User: The target is a PqqD family protein from Bacillota: MRLIEDHILRRVHGNVVLVPLSDNETDFKGMIVLNHSGEFVCRMLQQDTNRERLIEGLALEYEMKPEQVAADLDAFLSELDACHILIR

The starting nanobody, numbered sequentially along its chain, is: QVQLQESGGGLVQAGGSLRLSCAASGRLSIFKLLGWYRQAPGKERELVATIDSDGDTDYADSVRGRFTIARDNAKNTVYLQMNSLNPEDTAVYYCNAIREGRGLGIQFEYWGQGTQVTVSS

Co-folded model of the target and the binder:
Amino acid sequence: MRLIEDHILRRVHGNVVLVPLSDNETDFKGMIVLNHSGEFVCRMLQQDTNRERLIEGLALEYEMKPEQVAADLDAFLSELDACHILIR
Amino acid sequence: QVQLQESGGGLVQAGGSLRLSCAASGRLSIFKLLGWYRQAPGKERELVATIDSDGDTDYADSVRGRFTIARDNAKNTVYLQMNSLNPEDTAVYYCNAIREGRGLGIQFEYWGQGTQVTVSS
Repeated sequence: MRLIEDHILRRVHGNVVLVPLSDNETDFKGMIVLNHSGEFVCRMLQQDTNRERLIEGLALEYEMKPEQVAADLDAFLSELDACHILIR
Repeated sequence: QVQLQESGGGLVQAGGSLRLSCAASGRLSIFKLLGWYRQAPGKERELVATIDSDGDTDYADSVRGRFTIARDNAKNTVYLQMNSLNPEDTAVYYCNAIREGRGLGIQFEYWGQGTQVTVSS
């Protein structure tokens, strides 16, 4: 899974946002404001990855057990999938 | 997918009034913050007014006392009442909405397409 090419990470006033390229056609016309963990996941999603690698990455980065992060990751991926910006 | 559509823009004489509407395709109750921004030619987009889920409002100094933001949850519509308009209010006005996303503390920010307001002397 990875992000579609039509969305990029940008820094705006100290926040990291996931935004459409200005001249692209997508269903989602807004932007997603990310915290540190959301940014971490979206940077991994710039290349092909999978749920297991994302869980492992988050667990390692934030010194948490995989089961502690799995539900929040699944909810986050579901939000991206609903916006049609996630390629499975 | 949330979509925002502005209406009510147009040409108005200085000193006049205009009411903008922003219709949401979903429930307004999901948004923690709703607002209006504007962008004049050659200028950066600037905040005009916001209203939060508790009904607390905030305004740019340049419009305070002249503009009023309001929400109608039953109609899924946000309004901007603009009184005592002057030529410096000429801009494209954009509706903005922010909701909390699920998981990892994310937020979703939505913008309308904009509506032109032109104030002539």

Reply: All structures and binding outcomes here are computed estimates, and none has been measured.

User: What do G105D and Q107G do in the nanobody's CDR3 loop?

Reply: Gly105 grazes the target's Asn35, and Gln107 pairs backbone to backbone with its Val33. The variant ranks worse and has no reliable pose, so the starting design remains the template. Glycine's flexibility may loosen the pairing, though the aspartate could also be responsible.

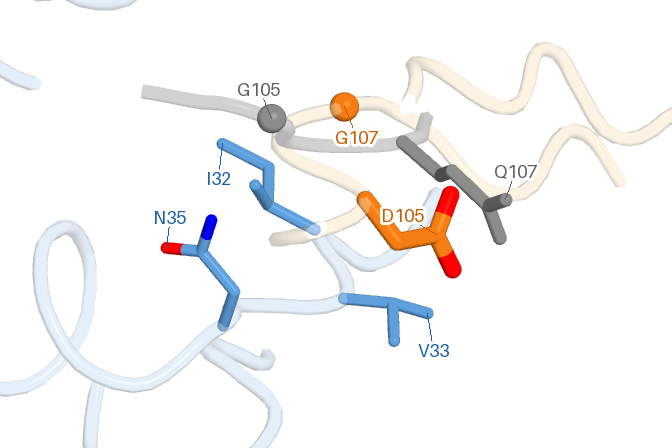
Q107G and G105D overlaid on the template's pose near target Ile32, Val33 and Asn35, with old side chains gray, new ones orange and target residues blue. These views use one predicted model apiece and draw its polar contacts as dashes; the text goes by what most predictions agree on, which may be fewer bonds.

User: What about I106Y with F108Y?

Reply: Both old residues pack against the target's Ile32 and Glu79, with Ile106 also reaching Phe76, and Phe108 reaching Phe28 and Cys83. The pair comes out behind in the prediction, its placement uncertain. This largely hydrophobic surface may have little room for tyrosine hydroxyls.

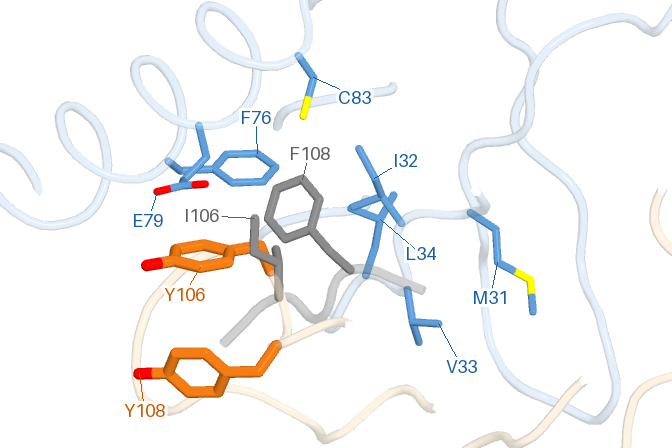
I106Y and F108Y beside target Ile32, Phe76, Glu79 and Cys83.

User: And L104S with I106F?

Reply: Leu104 nestles among the target's helical Ser37, Gly38, Val41, Asp72 and Phe76, its backbone hydrogen-bonding to Asn35. Ile106 shares Phe76. This step ranks worse, and no dependable pose emerges. Serine probably leaves the hollow underfilled, while phenylalanine may crowd the neighboring site.

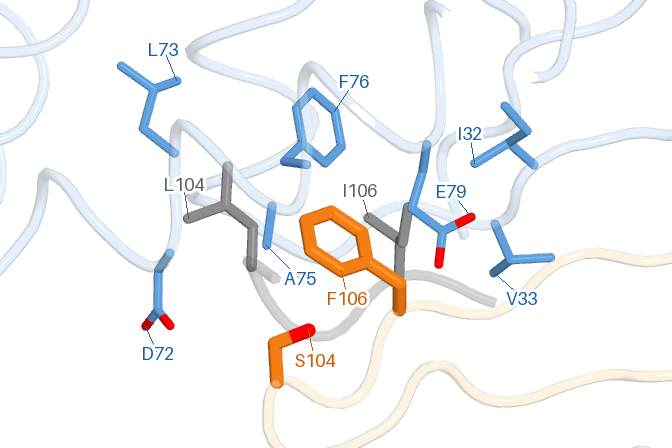
L104S and I106F overlaid on the template's pose near target Ile32, Asp72 and Phe76.

User: How do E109V and Y110F fare?

Reply: Glu109 rests on the target's Met31 and pairs with its backbone, while Tyr110 lies against Phe28. The variant comes out ahead in the prediction and becomes the template. Val109 keeps both interactions, and Phe110 touches the target's Gly30 as well as Phe28. Valine plausibly suits strand pairing beside a nonpolar methionine, but either change could supply the gain.

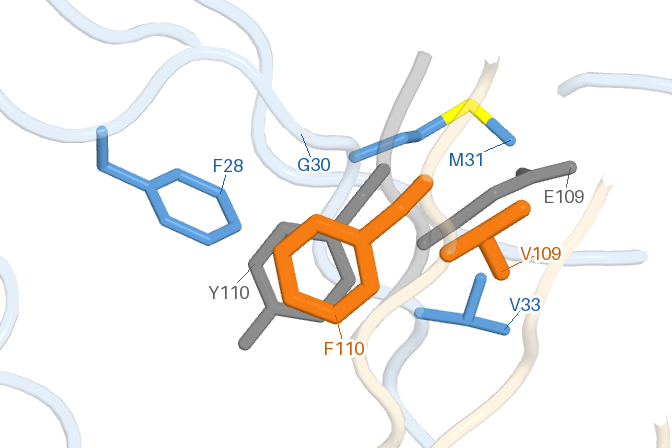
E109V and Y110F beside target Phe28, Gly30 and Met31.

User: What happens with E100R, R102H, L104F and I106M?

Reply: Glu100 has no lasting target contact. Arg102 forms a salt bridge with the target's Glu79 and hydrogen bonds with Ser78 and the Phe76 backbone. Leu104 occupies the hollow, and Ile106 touches Ile32, Leu34, Phe76 and Glu79.

Together they rank better, and all four enter the template. Arg100 makes no lasting contact either. His102 gives up the salt bridge and Ser78 but hydrogen-bonds to Glu79. Phe104 reaches the target's Leu58 in place of Val41, and Met106 keeps the old partners except Leu34. A fuller hollow may help, though no change is tested alone.

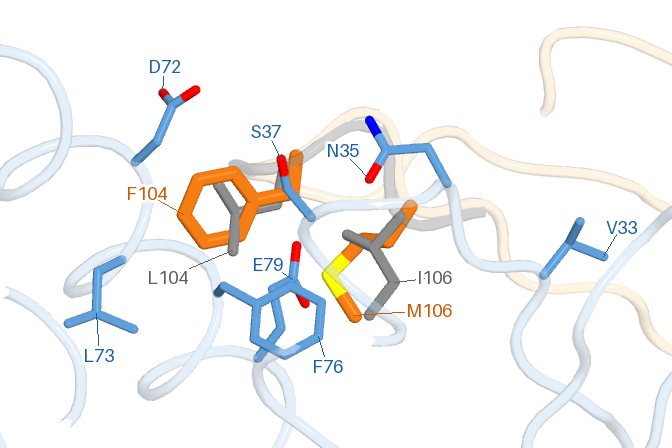
L104F and I106M beside target Asn35, Leu73, Phe76 and Glu79.

User: What if the template takes F104L and F110L?

Reply: Phe104 fills the hollow, touching the target's Leu58, Leu73 and Phe76, while Phe110 only brushes Gly30 in this model. The result ranks far worse. Leu104 gains Val41 but loses Leu73, and Leu110 packs against Phe28. Losing aromatic bulk may matter, although such modest contact shifts hardly explain the drop.

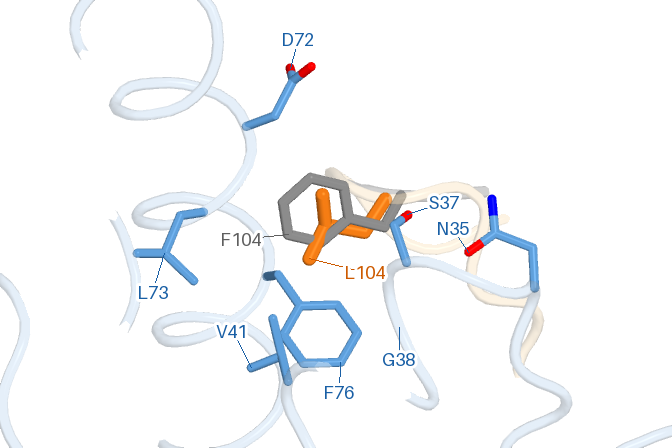
F104L beside target Val41, Leu73 and Phe76.

User: How about M106L with Q107P?

Reply: Met106 lies against the target's Ile32, Phe76 and Glu79, and Gln107 pairs with Val33. This variant falls far behind in the prediction, without a trustworthy pose. Proline lacks the backbone NH used in strand pairing, a likely liability here.

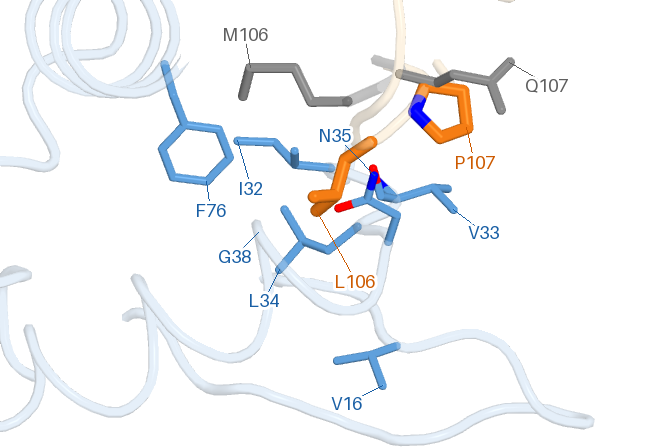
M106L and Q107P overlaid on the template's pose near target Ile32, Val33 and Phe76.

User: And M106L with V109E?

Reply: Met106 sits between the target's Ile32 and Phe76, and Val109 pairs with and packs against Met31. The combination ranks far worse. Both replacements keep the same partners, so contacts do not explain it. Leucine may fit less well than flexible methionine, or glutamate, tolerated in the starting design, may suit Met31 less than valine does.

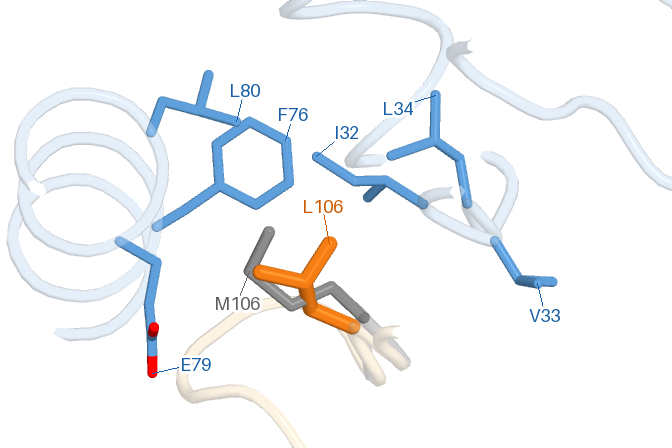
M106L beside target Ile32, Phe76 and Glu79.

User: What comes of G101I, G103K, F108W and V109P?

Reply: Gly101 skims the target's Glu79, and Gly103 skims Asp72, Ala75 and Phe76. Phe108 packs against Ile32, Glu79 and Cys83, and Val109 pairs with Met31. The set comes out far behind in the prediction, with no settled pose. Proline could disrupt the pairing, and the larger side chains could crowd the loop.

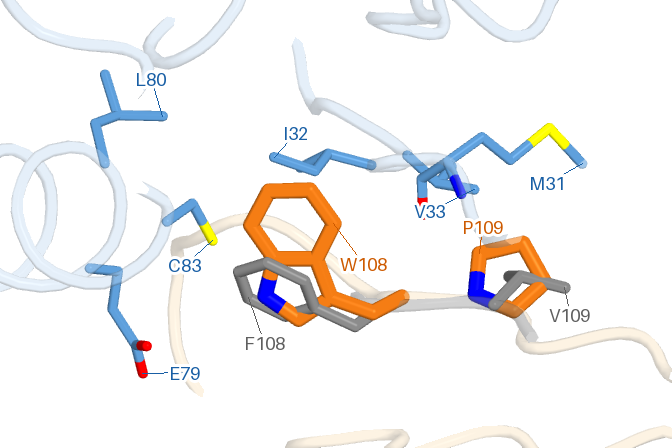
F108W and V109P overlaid on the template's pose near target Met31, Ile32 and Cys83.

User: What about K32A, Q107G, V109E and F110Y?

Reply: The nanobody's Lys32, in CDR1, has no persistent target contact. Gln107 and Val109 pair with the target's Val33 and Met31, and Phe110 grazes Gly30. This step ranks far worse and cannot be placed reliably. Positions 109 and 110 revert to their starting residues, and glycine may again make the paired stretch too flexible.

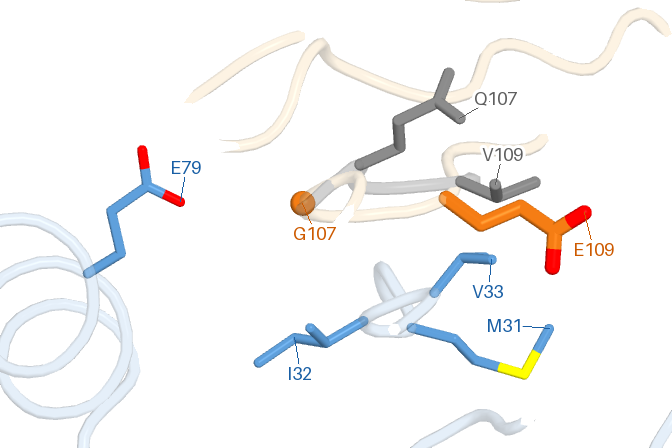
V109E and Q107G beside target Met31, Ile32 and Val33.

User: How does the template respond to F104K, M106I, F108T and F110M?

Reply: Phe104, Met106 and Phe108 cover the target's nonpolar surface from Leu58 and Phe76 to Ile32 and Cys83, with Phe110 near Gly30. The variant lands far behind in the prediction, its pose unresolved. Burying lysine's charge is probably costly, and threonine offers much less packing surface than phenylalanine.

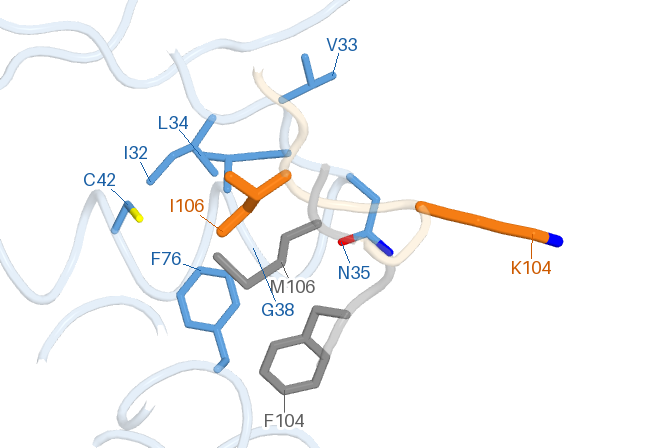
M106I and F104K overlaid on the template's pose near target Ile32, Gly38 and Phe76.

User: And R99V, G103H, F104L and Q107N?

Reply: Arg99 makes a salt bridge with the target's Glu79, Gly103 passes close to Asp72, Ala75 and Phe76, Phe104 fills the hollow, and Gln107 pairs with Val33. These changes rank far worse, yielding no credible pose. Valine cannot form the salt bridge, and histidine may crowd the helix, but the causes cannot be separated.

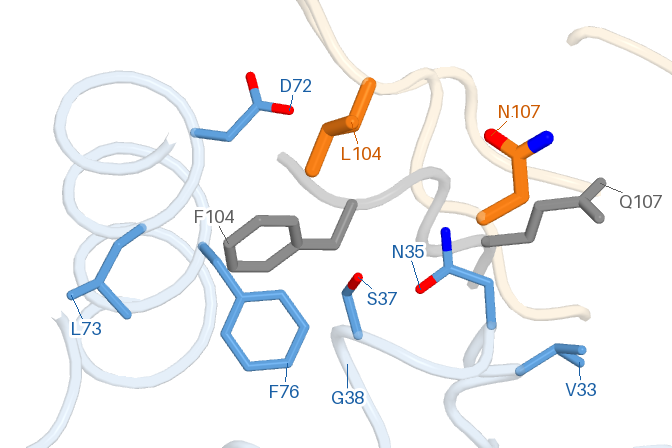
F104L and Q107N overlaid on the template's pose near target Val33, Leu73 and Phe76.

User: What do G101W and V109I do?

Reply: Gly101 lightly contacts the target's Glu79, and Val109 pairs with Met31. The prediction puts this variant far behind, with an uncertain pose. Isoleucine resembles valine, so tryptophan seems the likelier culprit, perhaps because the loop needs glycine's small size or flexibility there.

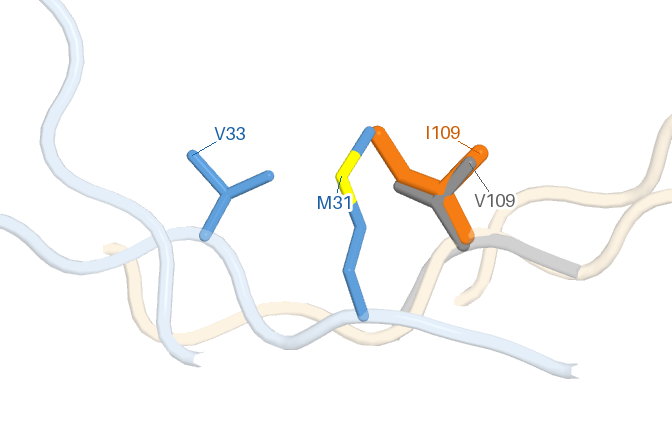
V109I overlaid on the template's pose near target Met31 and Val33.

User: What about G105N with Q107I?

Reply: Gly105 brushes the target's Val33 and Asn35, and Gln107 holds Val33 through the backbone. This pair ranks better and is carried into the template. Asn105 remains in light contact, while Ile107 keeps the hydrogen bonding and adds packing against Val33. A branched, strand-favoring hydrophobic residue plausibly suits that neighbor, though asparagine may contribute too.

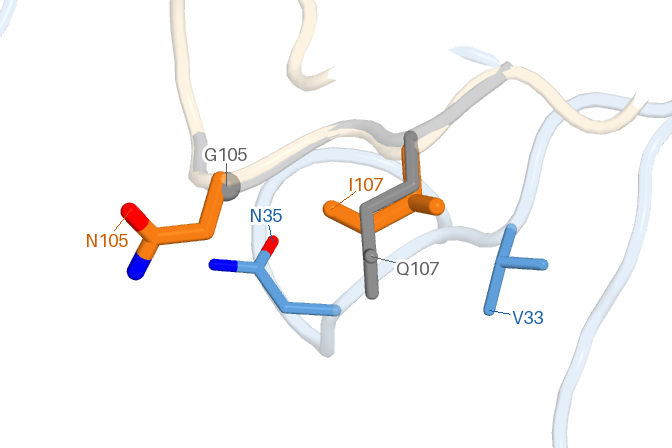
Q107I and G105N beside target Val33 and Asn35.

User: How do R99H, F104L, N105E and I107V fare?

Reply: Arg99 bridges to the target's Glu79, Phe104 sits in the hollow, Asn105 grazes Val33 and Asn35, and Ile107 grips Val33. The variant comes out far behind in the prediction and lacks a dependable pose. A weakened charge pair and smaller hydrophobic side chains may add up, and glutamate may suit the turn poorly.

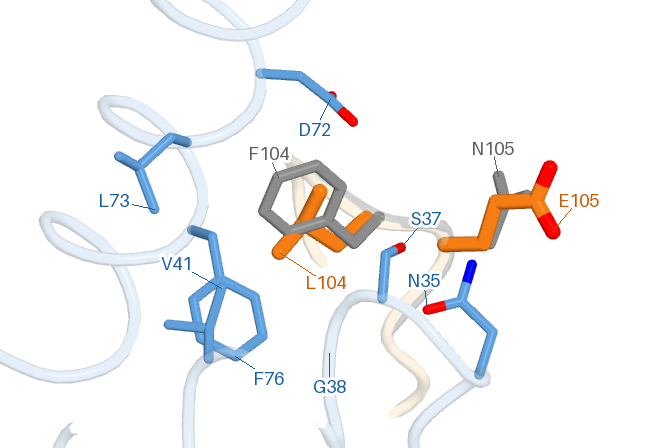
F104L and N105E beside target Asn35, Asp72 and Phe76.

User: And N105Y with F110Y?

Reply: Asn105 sits lightly against the target's Val33 and Asn35, and Phe110 now packs against Phe28. The step ranks far worse, with no reliable placement. Since the starting design accommodates Tyr110, suspicion leans toward Tyr105. Glycine and asparagine readily adopt turn shapes that tyrosine disfavors.

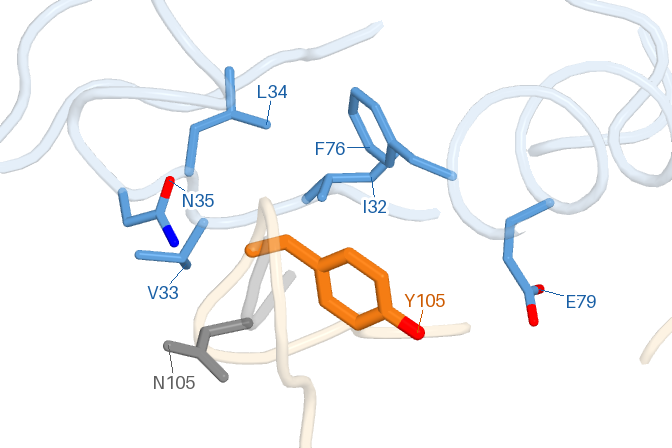
N105Y beside target Val33, Leu34 and Asn35.

User: Which design ranks best overall, and what does this target want?

Reply: The best is the template carrying E100R, R102H, L104F, G105N, I106M, Q107I, E109V and Y110F: QVQLQESGGGLVQAGGSLRLSCAASGRLSIFKLLGWYRQAPGKERELVATIDSDGDTDYADSVRGRFTIARDNAKNTVYLQMNSLNPEDTAVYYCNAIRRGHGFNMIFVFWGQGTQVTVSS

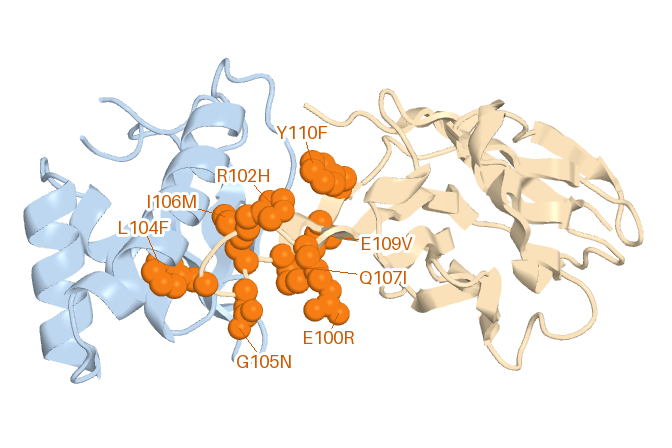
The whole final complex, with the target pale blue, the nanobody pale orange and side chains that differ from the start as orange spheres.

It ranks far better than the start, with a confidently predicted interface. CDR3 carries most of it, while the framework's Gln1 touches the target's Asp27, Phe28 and Cys83. Because every step combines changes, individual preferences remain inferences.

The predictions favor hydrophobic side chains along CDR3: Phe104 in the hollow bounded by the target's Leu58, Leu73 and Phe76, Met106 against Ile32 and Phe76, Phe108 against Ile32 and Cys83, and Phe110 on Phe28. They favor branched Ile107 and Val109 pairing with the target's strand at Val33 and Met31. The target's Glu79 is met by a salt bridge from Arg99 and hydrogen bonding from His102. Glycines at 101 and 103, and asparagine or glycine at 105, appear to suit the loop.

The predictions disfavor variants with proline or glycine in the paired stretch, small or charged residues at 104, aromatics at 106, replacements for Arg99 or Phe108, and bulky or acidic residues at 105. They also argue against adding large side chains at 101 or 103, where the loop runs close to the target's helix.